User: A lone tryptophan sits on a strand at the binding site of my target, small nuclear ribonucleoprotein E from Brassicaceae.

The target sequence is: MASTKVQRIMTQPINLIFRFLQSKARIQIWLFEQKDLRIEGRITGFDEYMNLVLDEAEEVSIKKNTRKQLGEILLKGDNITLMMNT

My starting minibinder is: DLAIEYLREIAERAMAIPNPKVEVPVSELEDSDEEMLSIILEVTREDGTIKDFIFFIPKKLREEIREILEEFGIPGFDN

The predicted pose of the binder on its target:
């Protein structure tokens, strides 16, 4: 466990992610390596590394203006650059 | 540097909102090999609705982040 003082002053993204989970908010995720694809879904689980379990997930193609249903997916935190409520 | 492009776009949109209340907490979550920062932009609109943006950006880009936030007058990042 990291025991630095940084933990004391955090308005932690985990707290906000937890709020998204509790409110069942549908969120949109912009990806690290993918400019034209976004993921939308409802968070049902997460860990301290920001890996997310998403349900009712959709792959959104900005270029094609289409949506593909993905169901339940695991999204690795390394692939996430931006997360927002919709 | 797609992350920086995202940050610039969202910062610009946030400051175009009337009466923005923008929060950018200091967000080094772990001293780890991940070398990532998390940055929260929380914008409260006039009608009381809240828009939250959570960014995950490599620590090596810290100075670029600071420059963008200063450019848009957004306080609170790593002084």
């Amino acid at each position: 466990m990291a025991s630095t003082k940084v933990q004391r002053i955090m308005t932690q993204p985990i707290n906000l992610i937890f709020r998204f989970l509790q409110s069942k908010a549908r969120i949109q995720i912009w990806l690290f390596e993918q400019k034209d694809l976004r993921i939308e879904g409802r968070i049902t689980g997460f860990d301290e590394y920001m890996n997310l379990v998403l349900d009712e997930a959709e792959e959104v193609s900005i270029k094609k203006n289409t949506r593909k249903q993905l169901g339940e997916i695991l999204l690795k935190g390394d692939n996430i650059t931006l997360m927002m409520n919709t | 540097d797609l992350a920086i492009e995202y940050l610039r776009e969202i910062a610009e949109r946030a400051m175009a909102i009337p009466n923005p209340k923008v929060e950018v907490p200091v967000s080094e979550l772990e001293d780890s090999d991940e070398e990532m920062l998390s940055i929260i932009l929380e914008v409260t609109r006039e009608d009381g609705t809240i828009k939250d943006f959570i960014f995950f950006i490599p620590k090596k880009l810290r100075e670029e982040i600071r420059e963008i936030l200063e450019e848009f007058g957004i306080p609170g990042f790593d002084n």

How do the two fit together?

Reply: The binder's first helix lies against that tryptophan, Trp30, while its fourth strand pairs with the target strand running from Thr81 to Asn85. All structures and binding changes here are computed predictions, not experimental observations. Each mutant is compared with the template, meaning the best design so far.

User: Binder Phe55, on the fourth strand, rests against target Leu82. In which direction does F55S push binding?

Reply: Downward, in the prediction. Serine only grazes target Thr81 and Leu82, and binder Phe53 also loses Leu82. Contacts appear elsewhere, including a salt bridge from binder Glu42 to target Arg19, but they apparently cannot replace the hydrophobic cover over that leucine.

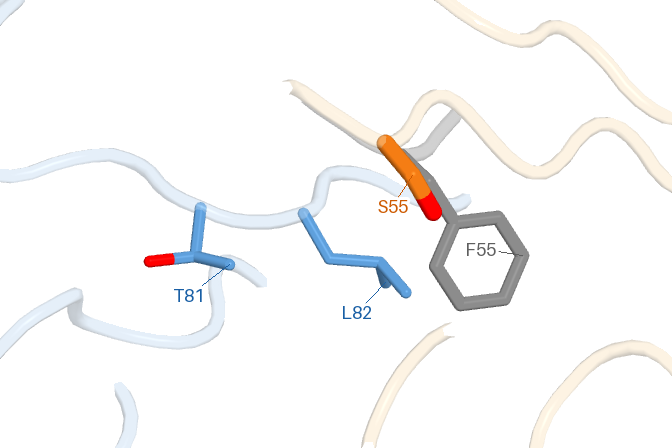
F55S beside Thr81 and Leu82, with the old side chain gray, the new one orange and target residues blue. Each close-up shows one of several predicted models, with close polar atoms joined by dashes; the description keeps to bonds found in a majority of the models.

User: Binder Glu28, on the second strand, has no stable contact, while Phe53, on the fourth, touches target Leu82 and Met84. Is E28Q with F53G deleterious?

Reply: Yes, it is predicted to be severely deleterious, and no reliable bound arrangement emerges. Glycine removes a hydrophobic ring and tends to loosen strands, making F53G the likelier cause, though the mutations are not separated.

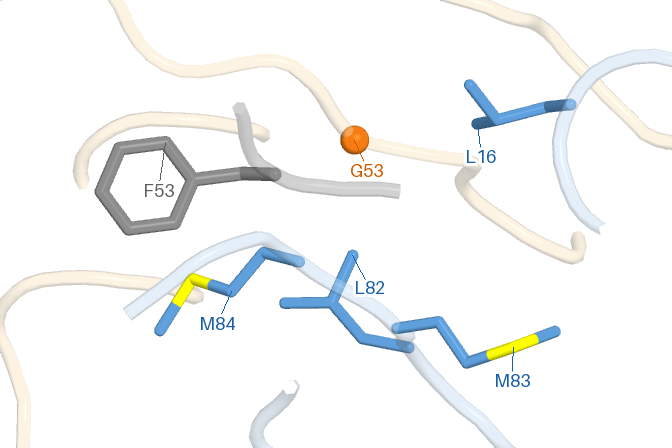
F53G with target Leu16, Leu82, Met83 and Met84.

User: Binder Leu29, on the second strand, leans on target Pro13. Is L29M likely to strengthen binding?

Reply: No, it is predicted to be about neutral, so the template stays. The binder shifts, and methionine finds no lasting partner, which suggests that this particular contact with Pro13 is dispensable.

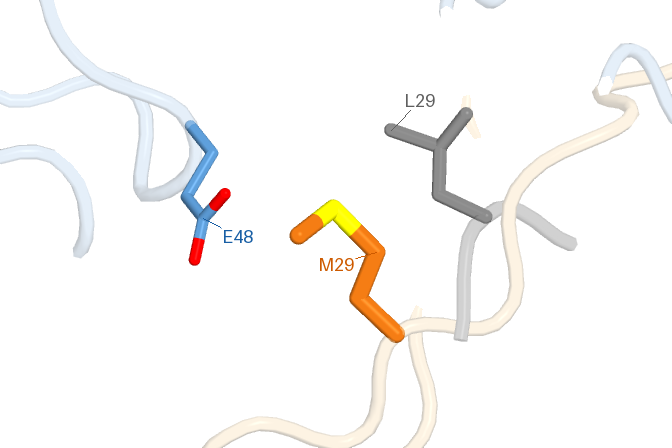
L29M with target Glu48, the old binder overlaid on the new pose.

User: Back to binder Phe55, over target Leu82. Choose one label for F55W: beneficial, detrimental or neutral.

Reply: Detrimental, and strongly so in the model, which cannot place the binder with confidence. With serine also unfavorable, the position seems to need a hydrophobic group of about phenylalanine's size.

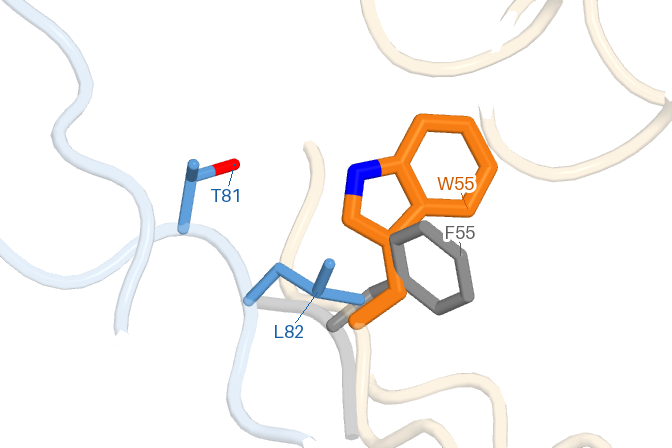
F55W with target Thr81 and Leu82.

User: Which way does F53L push binding, replacing the binder ring that meets target Leu82 and Met84?

Reply: Sharply downward, by prediction. Leucine still touches both, but the binder moves. Its third strand picks up target Val6 and Ile9, while its Tyr6 loses target Leu31 and Thr81 and its Glu9 leaves Trp30. The flat ring may set an orientation that lets helix and strand engage together.

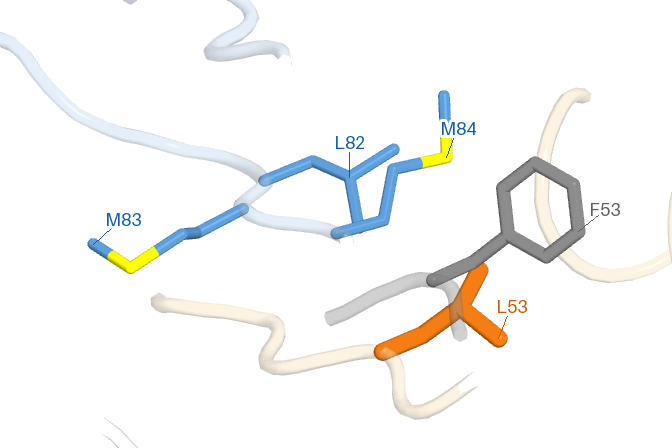
F53L with target Leu82, Met83 and Met84.

User: Binder Glu9, in the first helix, lies against target Trp30. Is E9Y deleterious?

Reply: Yes, modelled binding weakens. Tyrosine makes no consistent contact, and as the pose changes, binder Tyr6 loses its hydrogen bond to the target Leu31 backbone and binder Ile10 leaves Leu82. Placing an aromatic ring near a tryptophan does not ensure that they stack.

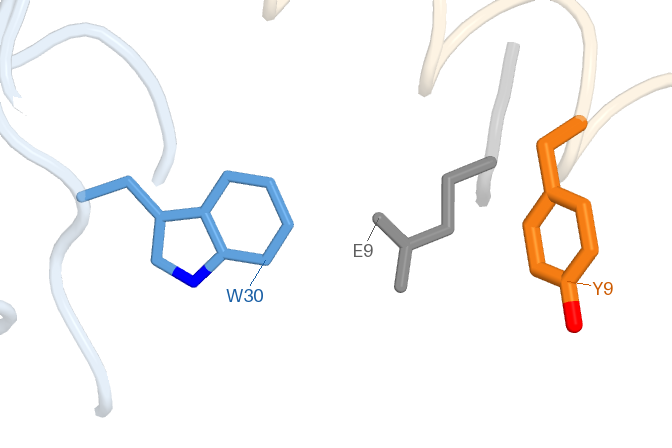
E9Y with target Trp30.

User: Binder Pro25, in a loop, touches target Thr11. Binder Ile54, on the fourth strand, touches target Leu16 and Met83 and pairs with the latter's backbone. Is P25V with I54S likely to strengthen binding?

Reply: No, the pair is expected to weaken it. Valine only brushes target Arg8 and Thr11. Serine keeps both interactions with Met83 but loses Leu16. A small polar group probably suits this oily patch poorly, although either mutation could contribute.

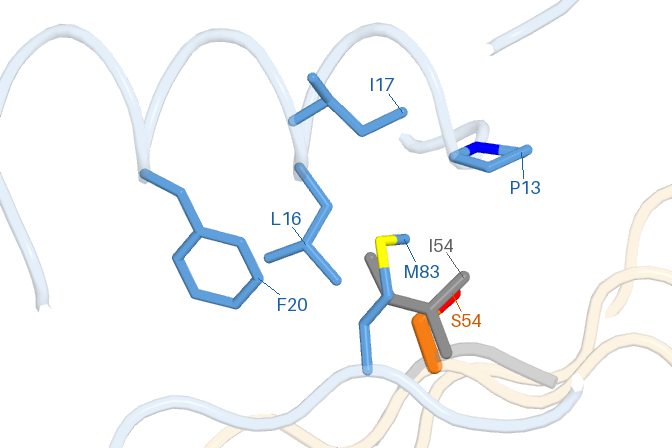
I54S with target Pro13, Leu16, Ile17, Phe20 and Met83.

User: Which label fits I54W, at that same binder position against target Leu16 and Met83?

Reply: Detrimental, by a large computed margin. There is no trustworthy pose to read contacts from, but the indole is plausibly too bulky for the space between the target's helix and strand.

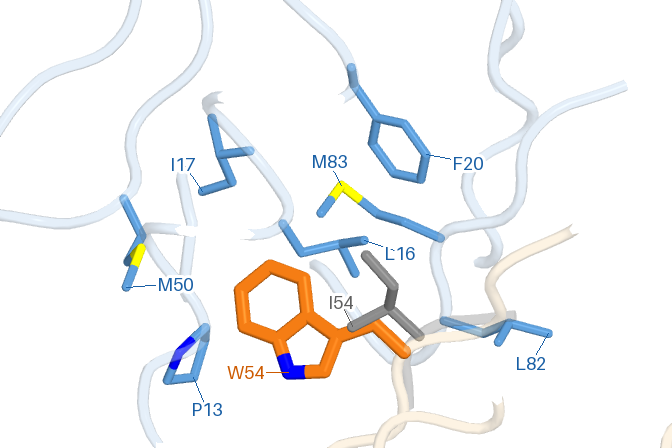
I54W with target residues including Leu16, Phe20, Met50 and Met83.

User: Binder Leu2, early in the first helix, contacts target Lys35. Where does L2W send binding?

Reply: Far downward, in the prediction. Tryptophan reaches target Phe32 and Glu33 as well as Lys35, and the binder repositions. These contacts do not explain the drop, but they show that touching more of the target need not help.

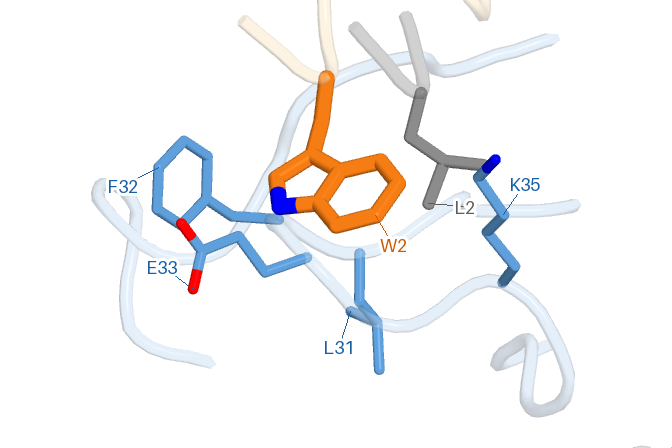
L2W with target Leu31, Phe32, Glu33 and Lys35.

User: Is E9S deleterious, shortening the binder side chain that lies on target Trp30?

Reply: Yes, the predicted loss is large. Serine has no lasting contact, and the binder slides toward target Arg8, Ile9 and Asp78, giving up the hydrogen bonds from its Tyr6 to target Leu31 and its Lys51 to target Asn85. Glutamate's methylene groups may help seat the helix against the indole.

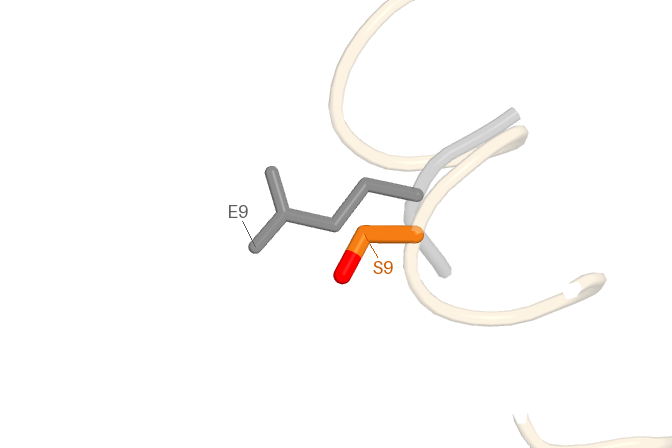
E9S, with the old binder overlaid on the new pose.

User: E9V changes that Trp30 contact again, and E23I replaces a glutamate on the binder's first strand with no regular partner. Are they likely to strengthen binding together?

Reply: No, they are predicted to weaken it greatly, leaving the bound arrangement uncertain. Valine is short and a poor helix former, which could matter given the other losses at position 9, but E23I may share responsibility.

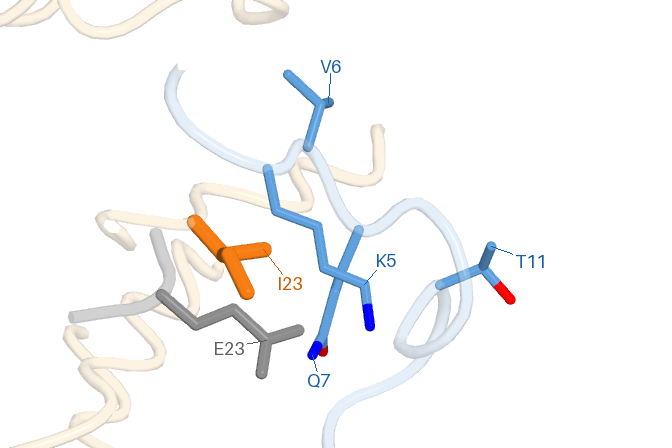
E23I with target Lys5, Val6, Gln7 and Thr11.

User: Binder Glu5, in the first helix, only skims target Lys35. How would you label E5F combined with E23I at the unengaged Glu23?

Reply: Strongly detrimental, as modelled. Phenylalanine finds no stable partner, while Ile23 meets target Ile9 in an altered pose. Binder Tyr6, Glu9 and Ile10 lose their respective contacts with target Leu31, Trp30 and Leu82. The added hydrophobic surface may favor a poorer placement, though neither mutation is isolated.

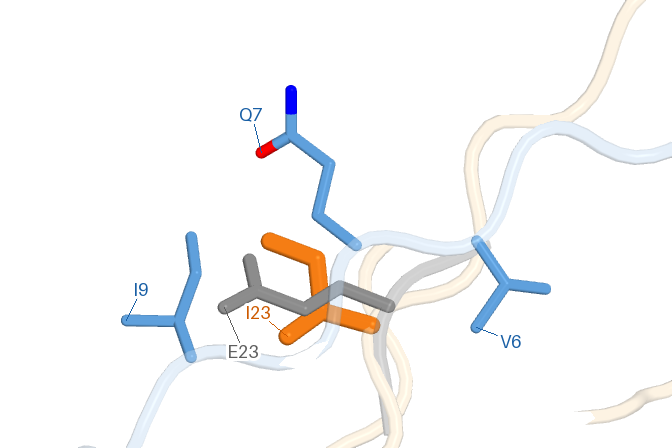
E23I with target Val6, Gln7 and Ile9, the old binder overlaid on the new pose.

User: Binder Ile40, on the third strand, sits against target Thr11 and Leu16. In which direction does I40S move binding?

Reply: Downward, according to the model. Serine hardly reaches either residue, the binder shifts, and its Tyr6 loses the hydrogen bond to target Leu31. Isoleucine's nonpolar bulk probably braces the sheet against the target helix.

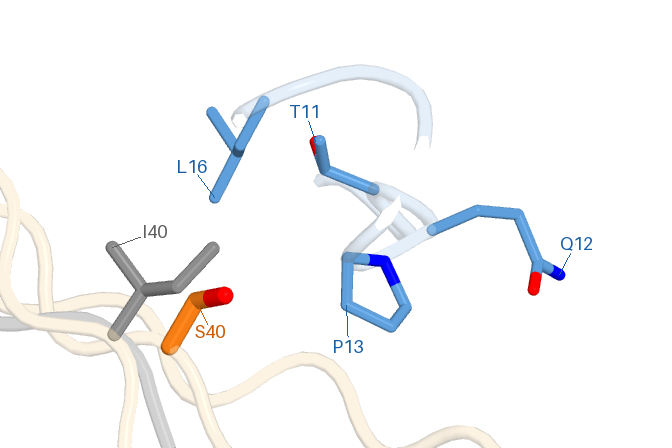
I40S with target Thr11, Gln12, Pro13 and Leu16.

User: Binder Asp31, on the second strand, makes no persistent contact with the target. Is D31R deleterious?

Reply: No, it is predicted to be advantageous, and this mutant becomes the template. Arginine hydrogen bonds to the backbone of target Gly77 and Ile80 and lies against Gly77 and Asp78. Binder Ser32 also gains a hydrogen bond to Asp78. A long, positive side chain can donate to backbone carbonyls, and it probably suits the neighborhood of an acidic residue better than aspartate does.

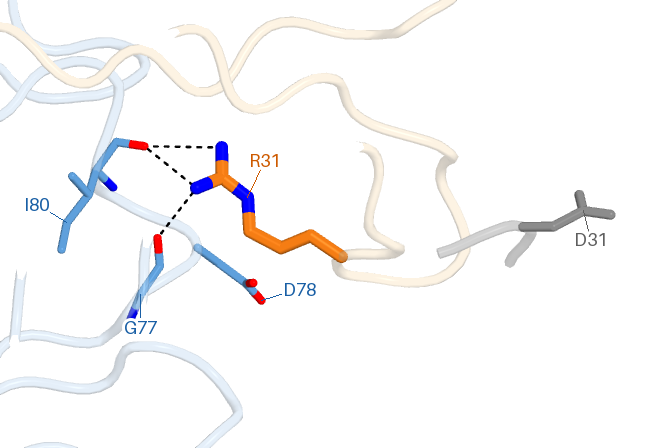
D31R with target Gly77, Asp78 and Ile80, the old binder overlaid on the new pose.

User: On that template, is I54L likely to strengthen binding, where the binder's isoleucine meets target Leu16 and Met83?

Reply: Yes, predicted binding improves, and the mutation is carried forward. Leucine keeps those contacts and the backbone pairing, and adds target Pro13 and Ile17, while binder Pro25 gains target Gln12. Branching one carbon farther out seems to fill a hollow that serine leaves empty and tryptophan would crowd.

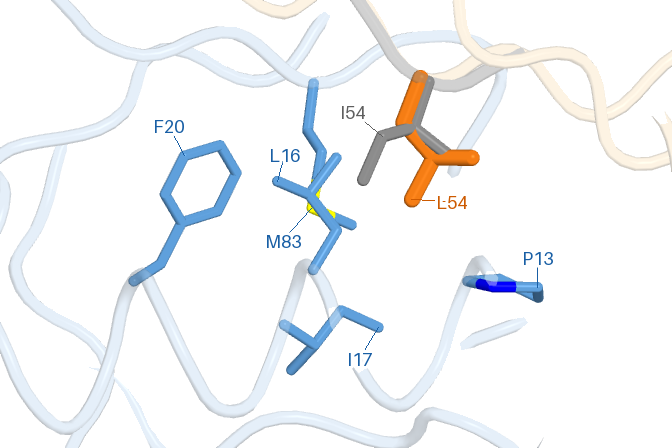
I54L with target Pro13, Leu16, Ile17, Phe20 and Met83.

User: Binder Asp33, in a loop, has no settled contact. Binder Lys51, on the fourth strand, touches target Asn85 and hydrogen bonds to its backbone. Is D33G with K51Q beneficial, detrimental or neutral?

Reply: Beneficial in the prediction, so both join the template. Glutamine keeps the bond to the Asn85 backbone and adds one to its side chain, as amides can both donate and accept. Gly33 remains unengaged, but it could ease the loop or remove unfavorable charge, so the credit belongs to the pair.

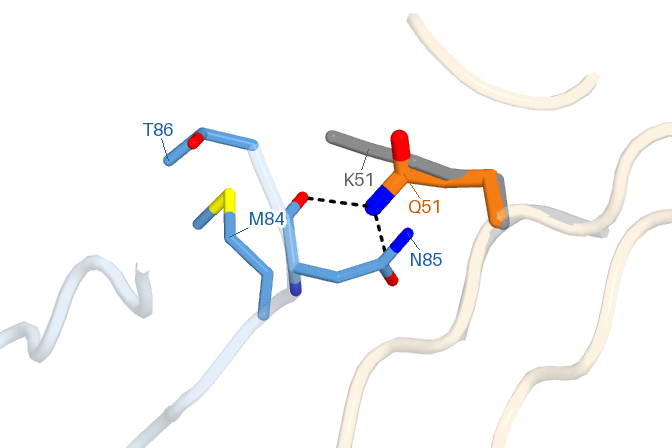
K51Q with target Met84, Asn85 and Thr86.

User: Binder Phe56, on the fourth strand, now touches target Pro13, Met50 and Ile80 and pairs with the Thr81 backbone. Which way does F56L push binding?

Reply: Steeply downward, as computed. Leucine retains Met50 and the backbone bond but loses Pro13 and Ile80. Binder Arg31 gains a salt bridge to target Asp78, yet binder Glu42, Gln51 and Leu54 lose their links to the side chains of Arg19, Asn85 and Leu16. The ring's reach seems necessary to span this hydrophobic patch.

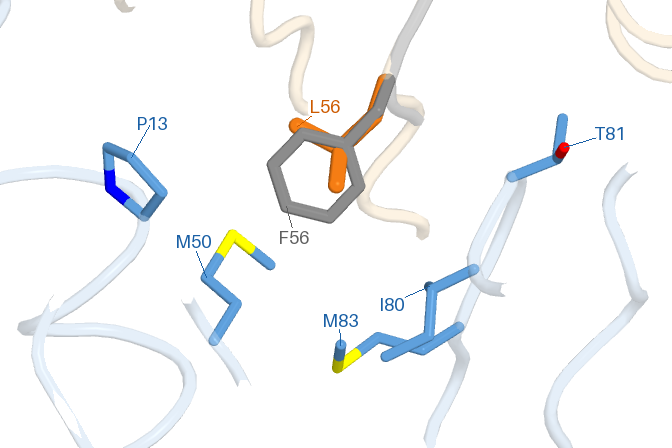
F56L with target Pro13, Met50, Ile80, Thr81 and Met83.

User: Which design ranks highest overall?

Reply: The template carrying D31R, D33G, K51Q and I54L, which has a confidently modelled interface and is predicted to bind far better than the start.

Its sequence is: DLAIEYLREIAERAMAIPNPKVEVPVSELERSGEEMLSIILEVTREDGTIQDFLFFIPKKLREEIREILEEFGIPGFDN

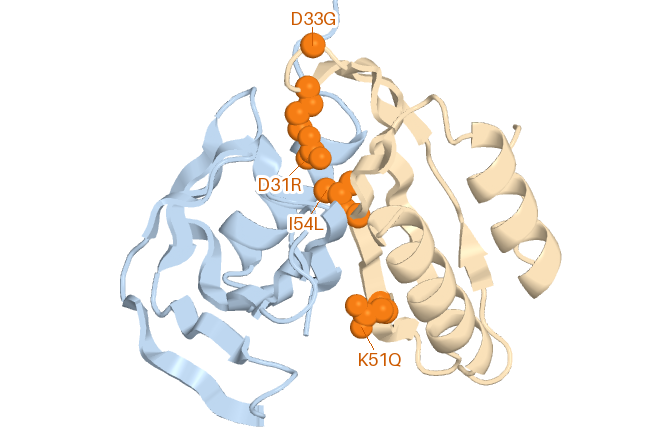
The final complex, with the target pale blue, the binder pale orange and side chains that differ from the start as orange spheres.

User: What does this target want from a binder?

Reply: The predictions favor a strand that hydrogen bonds along target Thr81, Met83 and Asn85 and carries closely fitted hydrophobic side chains. That means binder Phe53 and Phe55 over target Leu82, Leu54 between the target helix and Met83, and Phe56 against target Pro13, Met50 and Ile80, with binder Ile40 covering Leu16 nearby. They also favor a helix holding Tyr6, Glu9 and Ile10 against target Trp30.

Around that core, they prefer polar groups that reach a partner: Arg31 for the target backbone at Gly77 and Ile80, and Gln51, introduced together with Gly33, for target Asn85. They disfavor shrinking the core phenylalanines, putting serine in hydrophobic positions, replacing Glu9, or forcing tryptophan into binder positions 2, 54 or 55.